Side-chain swaps in a minibinder for the Hca operon transcriptional activator

Target, the Hca operon transcriptional activator from Clostridia: MITEKDMQYVLTIANYGNLTKAANALFLSQPALSIHLKQLETSLGIQLFERKGRRMILTYAGEEFVKSARDITMKCFELEDRMIDIGKNVAVKLRIGYMVRQVESLFPSVMTAFNRLYPQSVVYAIDGHLSDHEEQLLAGDLDMFFGYNSVSNTRLSYETIYEDCLVAILPKSHPAVSFAESKESCIYPWLDLAHVRKERIILQHSNQSIRQLEEDALFYADVLPELTYKISSIDAGIRLAEQGYGIAFTLNSYLTSMKLSPDSVVLQVGDPDMRIPFSAAFRKEDENRKELKEWIRLTKELVSRQ

Starting binder: MSLRAAFRSGAPYAARSAALALLEDDGRDPRAVVRELRDLLDEARRSGDMDPRDLRVADRWVDRFERWARRR

The predicted pose of the binder on its target:
């Protein structure tokens, strides 16, 4: 039987990627942690990690274990907090799913404004993938989640917070800037990416959601990039573009949390009619929950000031 | 995700991914895949269920996919 200790140890190893660092965080010797992991893997009949030098890399089974262990650990925290809250008469508790970047840019400001209206409230931000949040919402493990939702589930209601757009970052001195044009449906000057087909195109990795938007924009312009550079950090890609290494993409909403070089320009790309809605999703039976409506209102208010 | 479901999502990347899987993984004839996309587009026009902006994007996307497919 998988124990809470088993989950804690596996999650810690996954977090640090290194047995010695994980053991230190757990106040264990590295041999003791290693023996525990081996015993767990033997009991399950499957490896959760592969060792690559000093690094501990999750297997497919390890990825699934970590996913489930995070959910179970969260429910354990929720139970403990619920018992404390009952003792303290907490009136409102919310669990709200975010993508990683939005938890940093939205949650702190909305949380502090919400707490002024509901002083005895407790709100948890839970980061994760959009598909996981949908399952959690239907299971009752979340009250709401935010993401770039396409309408796909009849059991959920969706409230659009804003419509985003894909933008390219170029130096102001780049020759392609002169081809940018004003379009009624665009909030930035629009660039046909055909003008940069010979440039190095800085792309996110294929497992990142923005990569799909980058590919849609290139496809719209009928561009097969001749030279590409792949990077996991959007911010690092933008800095490379500012240095003239290539053309980088981001979402307009991501710009609120970063400072661009004054020598850079922001140009909208892709199909000018393409909608990229960022929305709240919640269960239909919760449409009239005042605390959810208030969270949505505060989120919209925050976004409108930016 | 089926081609129909991916098309109706309004996200071109989903429709593109499903169409490419049919070509590359299932070995489907590119012309047949394009015809299926055209049928879905016509159905969406007739039904009125799709937002007009999304329909315009889908229309342009299918045209570009057809040109790409012909160049293969």
């Amino acid at each position: 039987m998988i124990t809470e200790k088993d989950m804690q140890y596996v999650l810690t190893i996954a977090n640090y990627g290194n047995l010695t660092k994980a053991a230190n965080a757990l106040f264990l010797s590295q041999p003791a942690l290693s023996i525990h992991l081996k015993q767990l893997e033997t009991s399950l009949g499957i490896q959760l990690f592969e060792r690559k030098g000093r690094r501990m890399i999750l297997t497919y089974a390890g990825e699934e274990f970590v996913k489930s262990a995070r959910d179970i650990t969260m429910k354990c925290f929720e139970l403990e907090d619920r018992m404390i809250d009952i003792g303290k008469n907490v009136a409102v508790k919310l669990r709200i799913g975010y993508m990683v970047r939005q938890v940093e840019s939205l949650f702190p400001s909305v949380m502090t404004a919400f707490n002024r209206l509901y002083p005895q409230s407790v709100v948890y931000a839970i980061d994760g993938h959009l598909s996981d949040h949908e399952e959690q919402l239907l299971a009752g493990d979340l009250d709401m989640f935010f993401g770039y939702n396409s309408v796909s589930n009849t059991r959920l209601s969706y409230e659009t917070i804003y419509e985003d757009c894909l933008v390219a970052i170029l130096p102001k001195s780049h020759p392609a800037v002169s081809f940018a044009e004003s379009k009624e449906s665009c909030i930035y000057p629009w660039l046909d990416l055909a003008h940069v087909r010979k440039e190095r195109i800085i792309l996110q990795h294929s497992n990142q959601s923005i990569r799909q938007l980058e590919e849609d924009a290139l496809f719209y312009a009928d561009v097969l990039p001749e030279l590409t550079y792949k990077i996991s950090s959007i911010d690092a890609g933008i800095r490379l573009a500012e240095q003239g290494y290539g053309i980088a993409f981001t979402l307009n909403s991501y710009l609120t949390s970063m400072k661009l070089s004054p020598d850079s320009v922001v140009l909208q790309v892709g199909d000018p009619d393409m909608r990229i809605p960022f929305s709240a999703a919640f269960r239909k039976e919760d449409e009239n929950r005042k605390e959810l409506k208030e969270w949505i209102r505060l989120t919209k208010e925050l976004v409108s000031r930016q | 995700m089926s081609l129909r479901a991916a098309f109706r999502s309004g996200a071109p990347y989903a429709a593109r991914s499903a169409a490419l899987a049919l070509l590359e993984d299932d070995g489907r004839d590119p012309r047949a895949v394009v015809r299926e996309l055209r049928d879905l587009l016509d159905e969406a026009r007739r039904s009125g269920d799709m937002d007009p902006r999304d329909l315009r994007v889908a229309d342009r996307w299918v045209d570009r996919f057809e040109r790409w497919a012909r160049r293969r």

All structures and binding outcomes here are inferred by computation rather than measured.

Variant 1. Binder Tyr13 rests against target Gln212 and makes a backbone hydrogen bond to Asp216, while binder Asp25 has no lasting contact. Is Tyr13→His with Asp25→Glu a good or bad idea for binding? Prediction: a good idea, as computed affinity rises. His13 keeps both contacts and adds packing and another hydrogen bond with target Asp216. Glu25 stays off the target, so histidine's polar ring is the likelier cause, though neither swap is tested alone. Both carry forward.

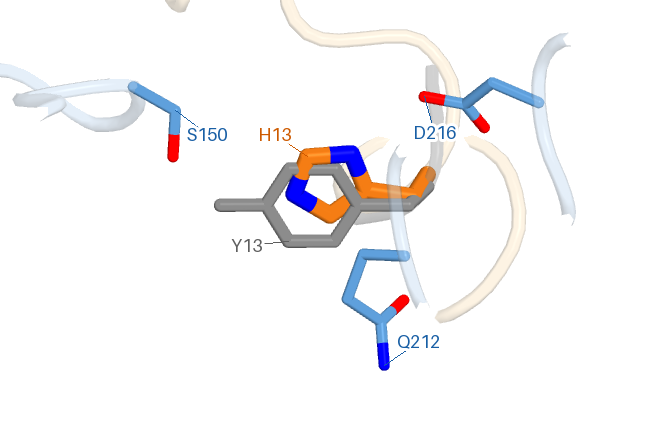
Tyr13→His, with the old side chain gray, the new one orange, and target Ser150, Gln212 and Asp216 blue. Each close-up shows one of several predicted models, with close polar atoms joined by dashes; a bond that most other predictions lack is treated as absent in the text.

Variant 2. Binder Met1 grazes target Val151, and binder Arg60 forms salt bridges with target Asp271 and Asp273. Would you expect Met1→Phe with Arg60→Glu to help engagement? Prediction: no, it should hinder engagement greatly. No reliable binding pose emerges. Glutamate would plausibly repel the aspartates, though Phe1 may also contribute.

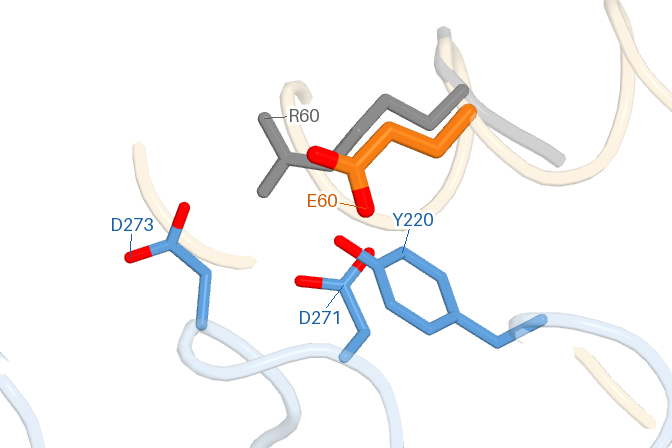
Arg60→Glu overlaid on the earlier pose, with target Tyr220, Asp271 and Asp273.

Variant 3. Binder Ser9 lies against target Val151, and binder Phe65 brushes target Phe219. With Ser9→Asn and Phe65→Tyr, does binding go down? Prediction: yes, modelled binding drops. The binder sits differently, with Asn9 making a backbone hydrogen bond to target Arg155 and Tyr65 just reaching target Glu215. Either swap could be disturbing the earlier fit.

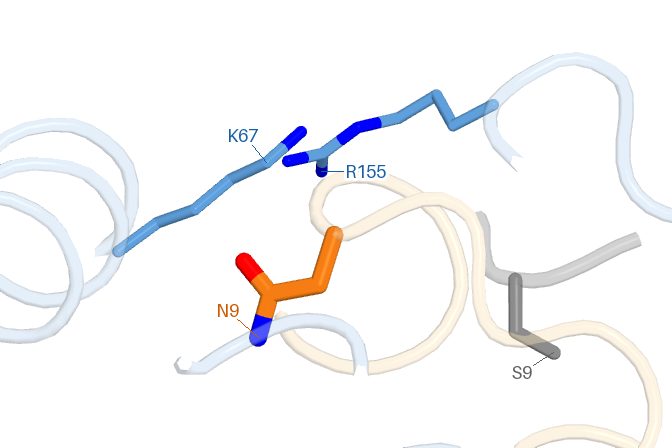
Ser9→Asn with target Lys67 and Arg155, the old binder overlaid on the new pose.

Variant 4. Binder Ala11, in a loop, has no stable contact, while binder Arg71 pairs with target Asp222. How should Ala11→Gly with Arg71→Tyr rank against the best design so far? Prediction: far below it. The binder cannot be placed with confidence. Tyrosine lacks the charge for a salt bridge and glycine may loosen the loop, so either could be responsible.

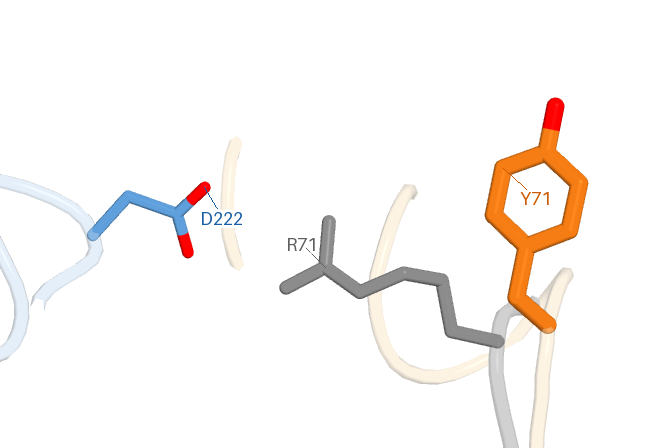
Arg71→Tyr overlaid on the earlier pose, with target Asp222.

Variant 5. Binder Ala11 still lacks a partner, and binder Trp61, in helix 4, leans on target Phe219. What verdict describes the effect of Ala11→Gln with Trp61→Phe on binding? Prediction: improvement. Gln11 reaches target Ser150, and Phe61 keeps the contact with target Phe219. The longer loop side chain may add useful contact while the smaller ring suffices, but their shares cannot be separated. Both swaps are kept.

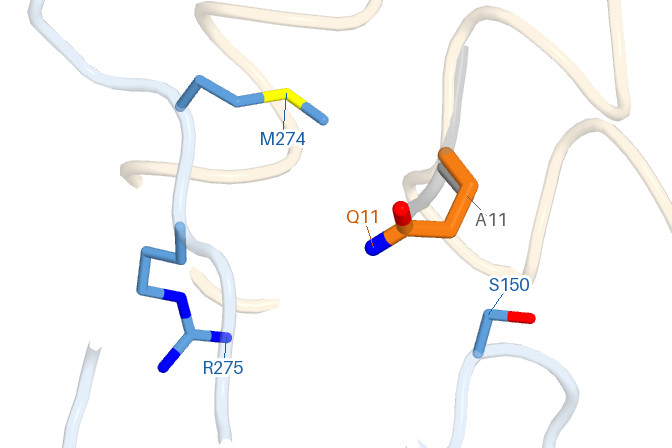
Ala11→Gln with target Ser150, Met274 and Arg275.

Variant 6. Binder Gln11 and Phe65 sit against target Ser150 and Phe219, respectively. Will Gln11→His with Phe65→Leu let the binder engage more strongly? Prediction: no, much less strongly. His11 meets target Ser150 and Pro277, and Leu65 still meets target Phe219. However, binder His13 loses its packing and backbone hydrogen bond with target Asp216, and binder Arg16 leaves target Phe219. The pair may shift helix 2, which carries both of those binder residues.

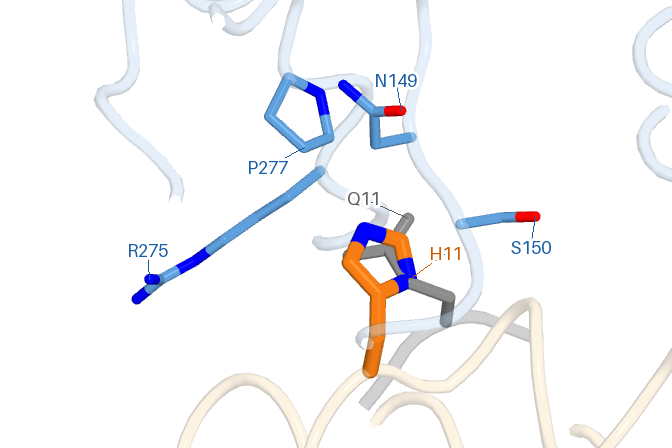
Gln11→His with target Asn149, Ser150, Arg275 and Pro277, the old binder overlaid on the new pose.

Variant 7. Binder Pro12, in helix 2, nestles against target Asp216 and Met274. Is Pro12→Ser a good or bad idea? Prediction: a good idea, with higher expected affinity. Ser12 hydrogen-bonds to target Asp216. Binder His13 gives up a hydrogen bond to that aspartate but gains contact with target Leu213, and binder Arg64 comes off target Phe219. Serine's hydroxyl probably suits the carboxylate better than proline, which cannot donate a hydrogen bond. The swap carries forward.

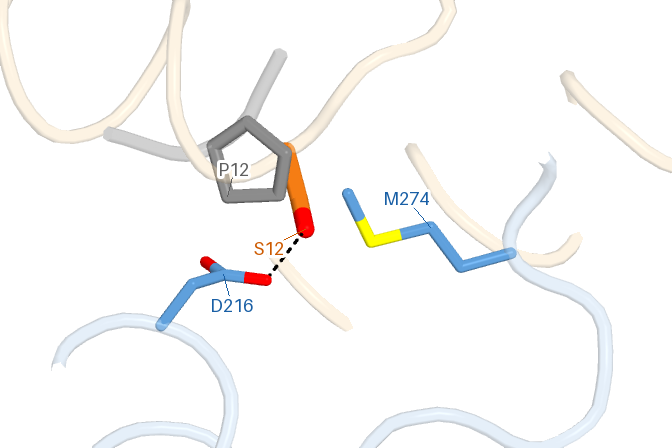
Pro12→Ser with target Asp216 and Met274.

Variant 8. Binder Arg16 lies along target Glu215 and Phe219, forming a salt bridge with the glutamate. Would you expect Arg16→His to help engagement? Prediction: no, it should hinder it severely. His16 only skims target Asp216. Shorter and mostly uncharged, histidine seems unable to replace either the salt bridge or the packing.

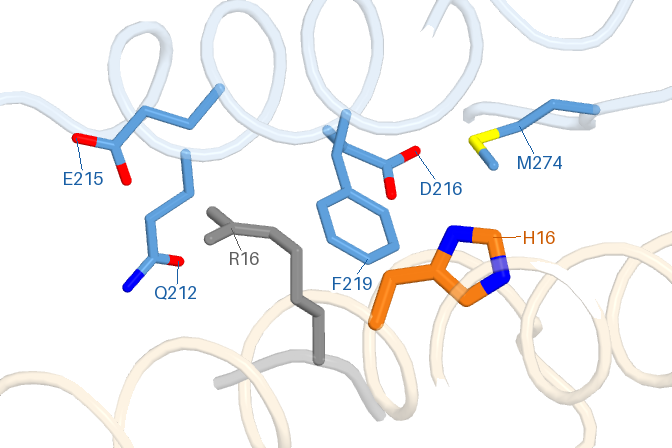
Arg16→His with target Gln212, Glu215, Asp216, Phe219 and Met274.

Variant 9. Binder Gln11 now lightly touches target Asn149, Ser150, Met274, Arg275 and Pro277. If Gln11→Asp is introduced, does binding go down? Prediction: yes, computed binding falls sharply. Asp11 grazes only target Ser150. Binder His13 and Arg16 lose their packing against target Leu213 and Glu215, respectively, although binder Arg64 regains target Phe219. A shorter, negative side chain may unsettle neighbouring helix 2 on this largely acidic site.

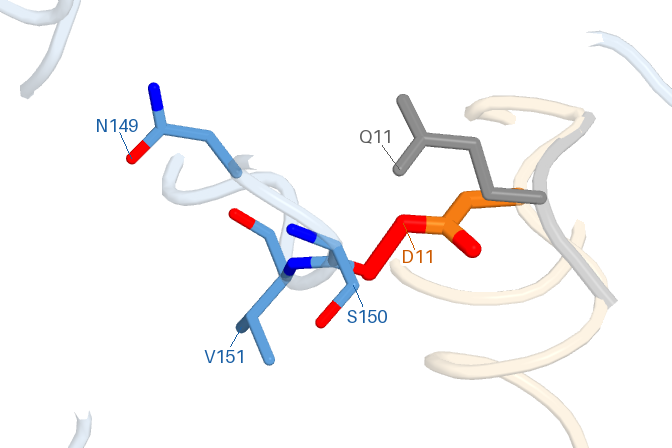
Gln11→Asp with target Asn149, Ser150 and Val151, the old binder overlaid on the new pose.

Variant 10. Binder Arg56, in helix 4, makes a salt bridge with target Asp273. How should Arg56→Glu rank against the best design so far? Prediction: below it. Glu56 finds no lasting contact, probably because reversing the charge turns attraction to this acidic target loop into repulsion.

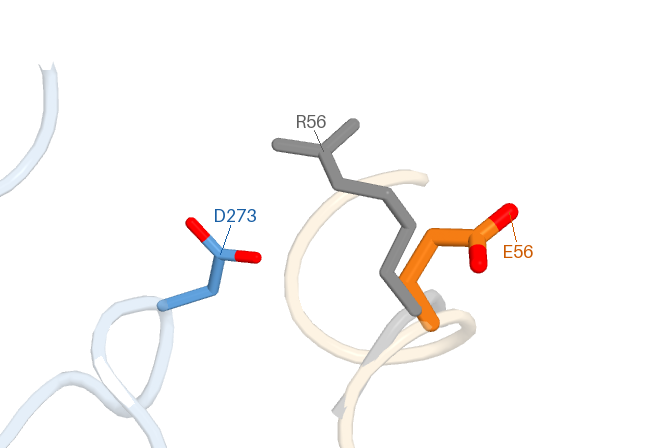
Arg56→Glu with target Asp273.

Variant 11. Binder Ala14, in helix 2, makes no consistent contact with the target. What does Ala14→Ile mean for binding? Prediction: improvement. Ile14 makes none either, so contacts do not explain the gain. The swap is kept.

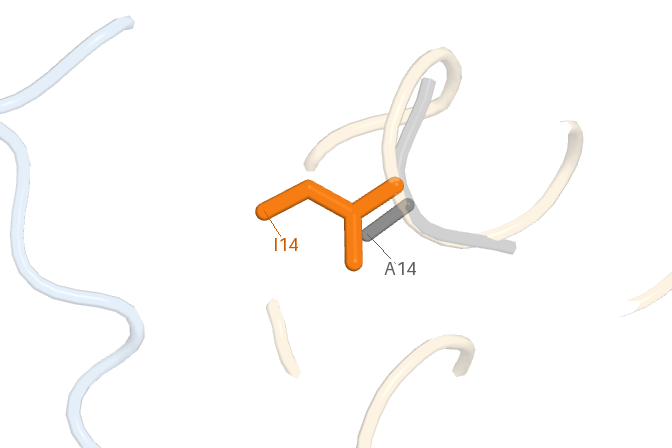
Ala14→Ile, with no target residue near enough to draw.

Variant 12. Binder Met1 now brushes target Ser150, and binder Arg60 still bridges target Asp271 and Asp273. Will Met1→Phe with Arg60→Met let the binder engage more strongly? Prediction: no, less strongly. Phe1 settles against target Val151 and Met60 against target Tyr220, but the salt bridges are gone. The new packing apparently cannot replace them, though Arg60 is never changed without Met1→Phe.

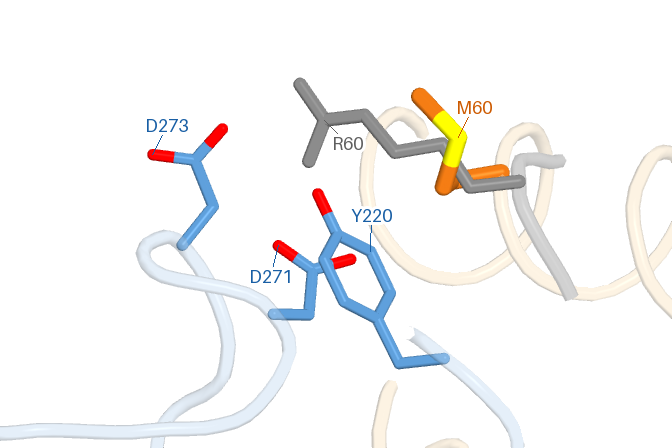
Arg60→Met with target Tyr220, Asp271 and Asp273.

Variant 13. Binder Ser12 hydrogen-bonds to target Asp216, and binder Arg71 forms a salt bridge with target Asp222. With Ser12→Val and Arg71→Lys, does binding go down? Prediction: yes, modelled binding drops steeply. Lys71 preserves the salt bridge, whereas Val12 trades the hydrogen bond for contact with target Met274. The missing hydroxyl is the likelier cause, but a cost from lysine cannot be excluded.

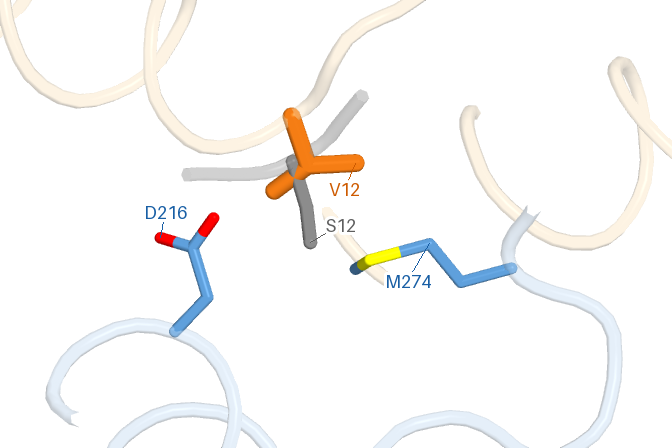
Ser12→Val with target Asp216 and Met274.

Variant 14. Binder His13 fits against target Gln212, Leu213 and Asp216, and binder Arg56 pairs with target Asp273. Would you expect His13→Leu with Arg56→Tyr to help engagement? Prediction: no, it should hinder it greatly. No dependable pose is found, so the new contacts are unknown. Losing a polar ring and a positive charge, each beside a target aspartate, may explain the result.

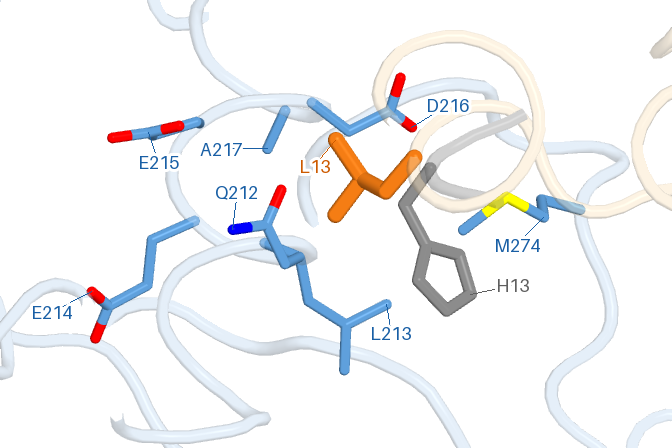
His13→Leu overlaid on the earlier pose, with target residues including Gln212, Leu213 and Asp216.

Variant 15. Binder Arg67, in helix 4, has no regular partner on the target. How should Arg67→His rank against the best design so far? Prediction: about level with it. His67 just reaches target Asp222. Binder Arg64 moves its hydrogen bond from the backbone of target Tyr220 to that of Phe219, and gains packing and a salt bridge with target Asp222. The rearrangement seems to bring no net benefit, and the swap is not kept.

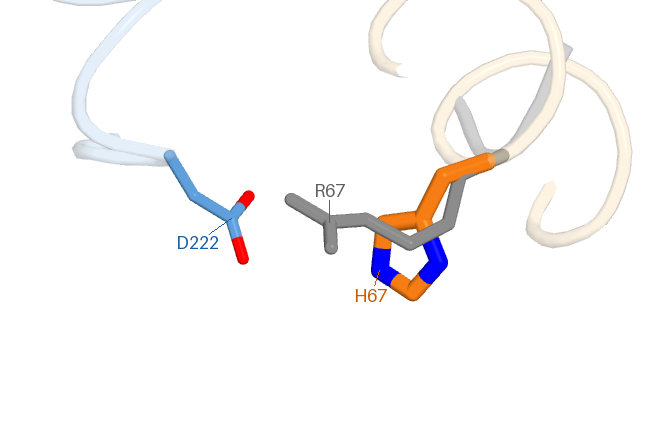
Arg67→His with target Asp222.

The best design overall carries Ala11→Gln, Pro12→Ser, Tyr13→His, Ala14→Ile, Asp25→Glu and Trp61→Phe. It is predicted to bind far better than the starting binder, and its interface is modelled with confidence.

Final binder: MSLRAAFRSGQSHIARSAALALLEEDGRDPRAVVRELRDLLDEARRSGDMDPRDLRVADRFVDRFERWARRR

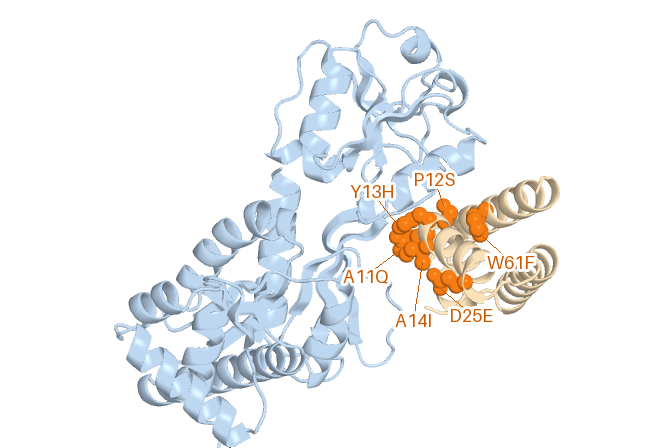
The final complex, with the target pale blue, the binder pale orange and side chains that differ from the start as orange spheres.

Against this largely acidic site, the predictions favor positive charges and hydrogen-bond donors around an aromatic patch. Binder Arg16 pairs with target Glu215, Arg56 and Arg60 with the target loop bearing Asp271 and Asp273, and Arg71 with target Asp222. Single swaps support Arg16 and Arg56 most directly. The charges run the other way at target Arg275, which binder Asp51 and Asp54 meet. Binder Phe61, Phe65, Trp68 and Arg64 gather around target Phe219, while binder Val57 lies against target Met274 and its neighbours.

Around the start of binder helix 2, the predictions favor a small hydroxyl at position 12 and probably histidine at 13, both facing target Asp216. They also favor glutamine at 11 and, for reasons the contacts leave open, isoleucine at 14. They argue against acidic residues at binder positions 11 and 56 and against histidine at 16. Less certainly, because those swaps come in pairs, they discourage removing the charge at 60, replacing Phe65 or Arg71, or putting valine at 12 or leucine at 13.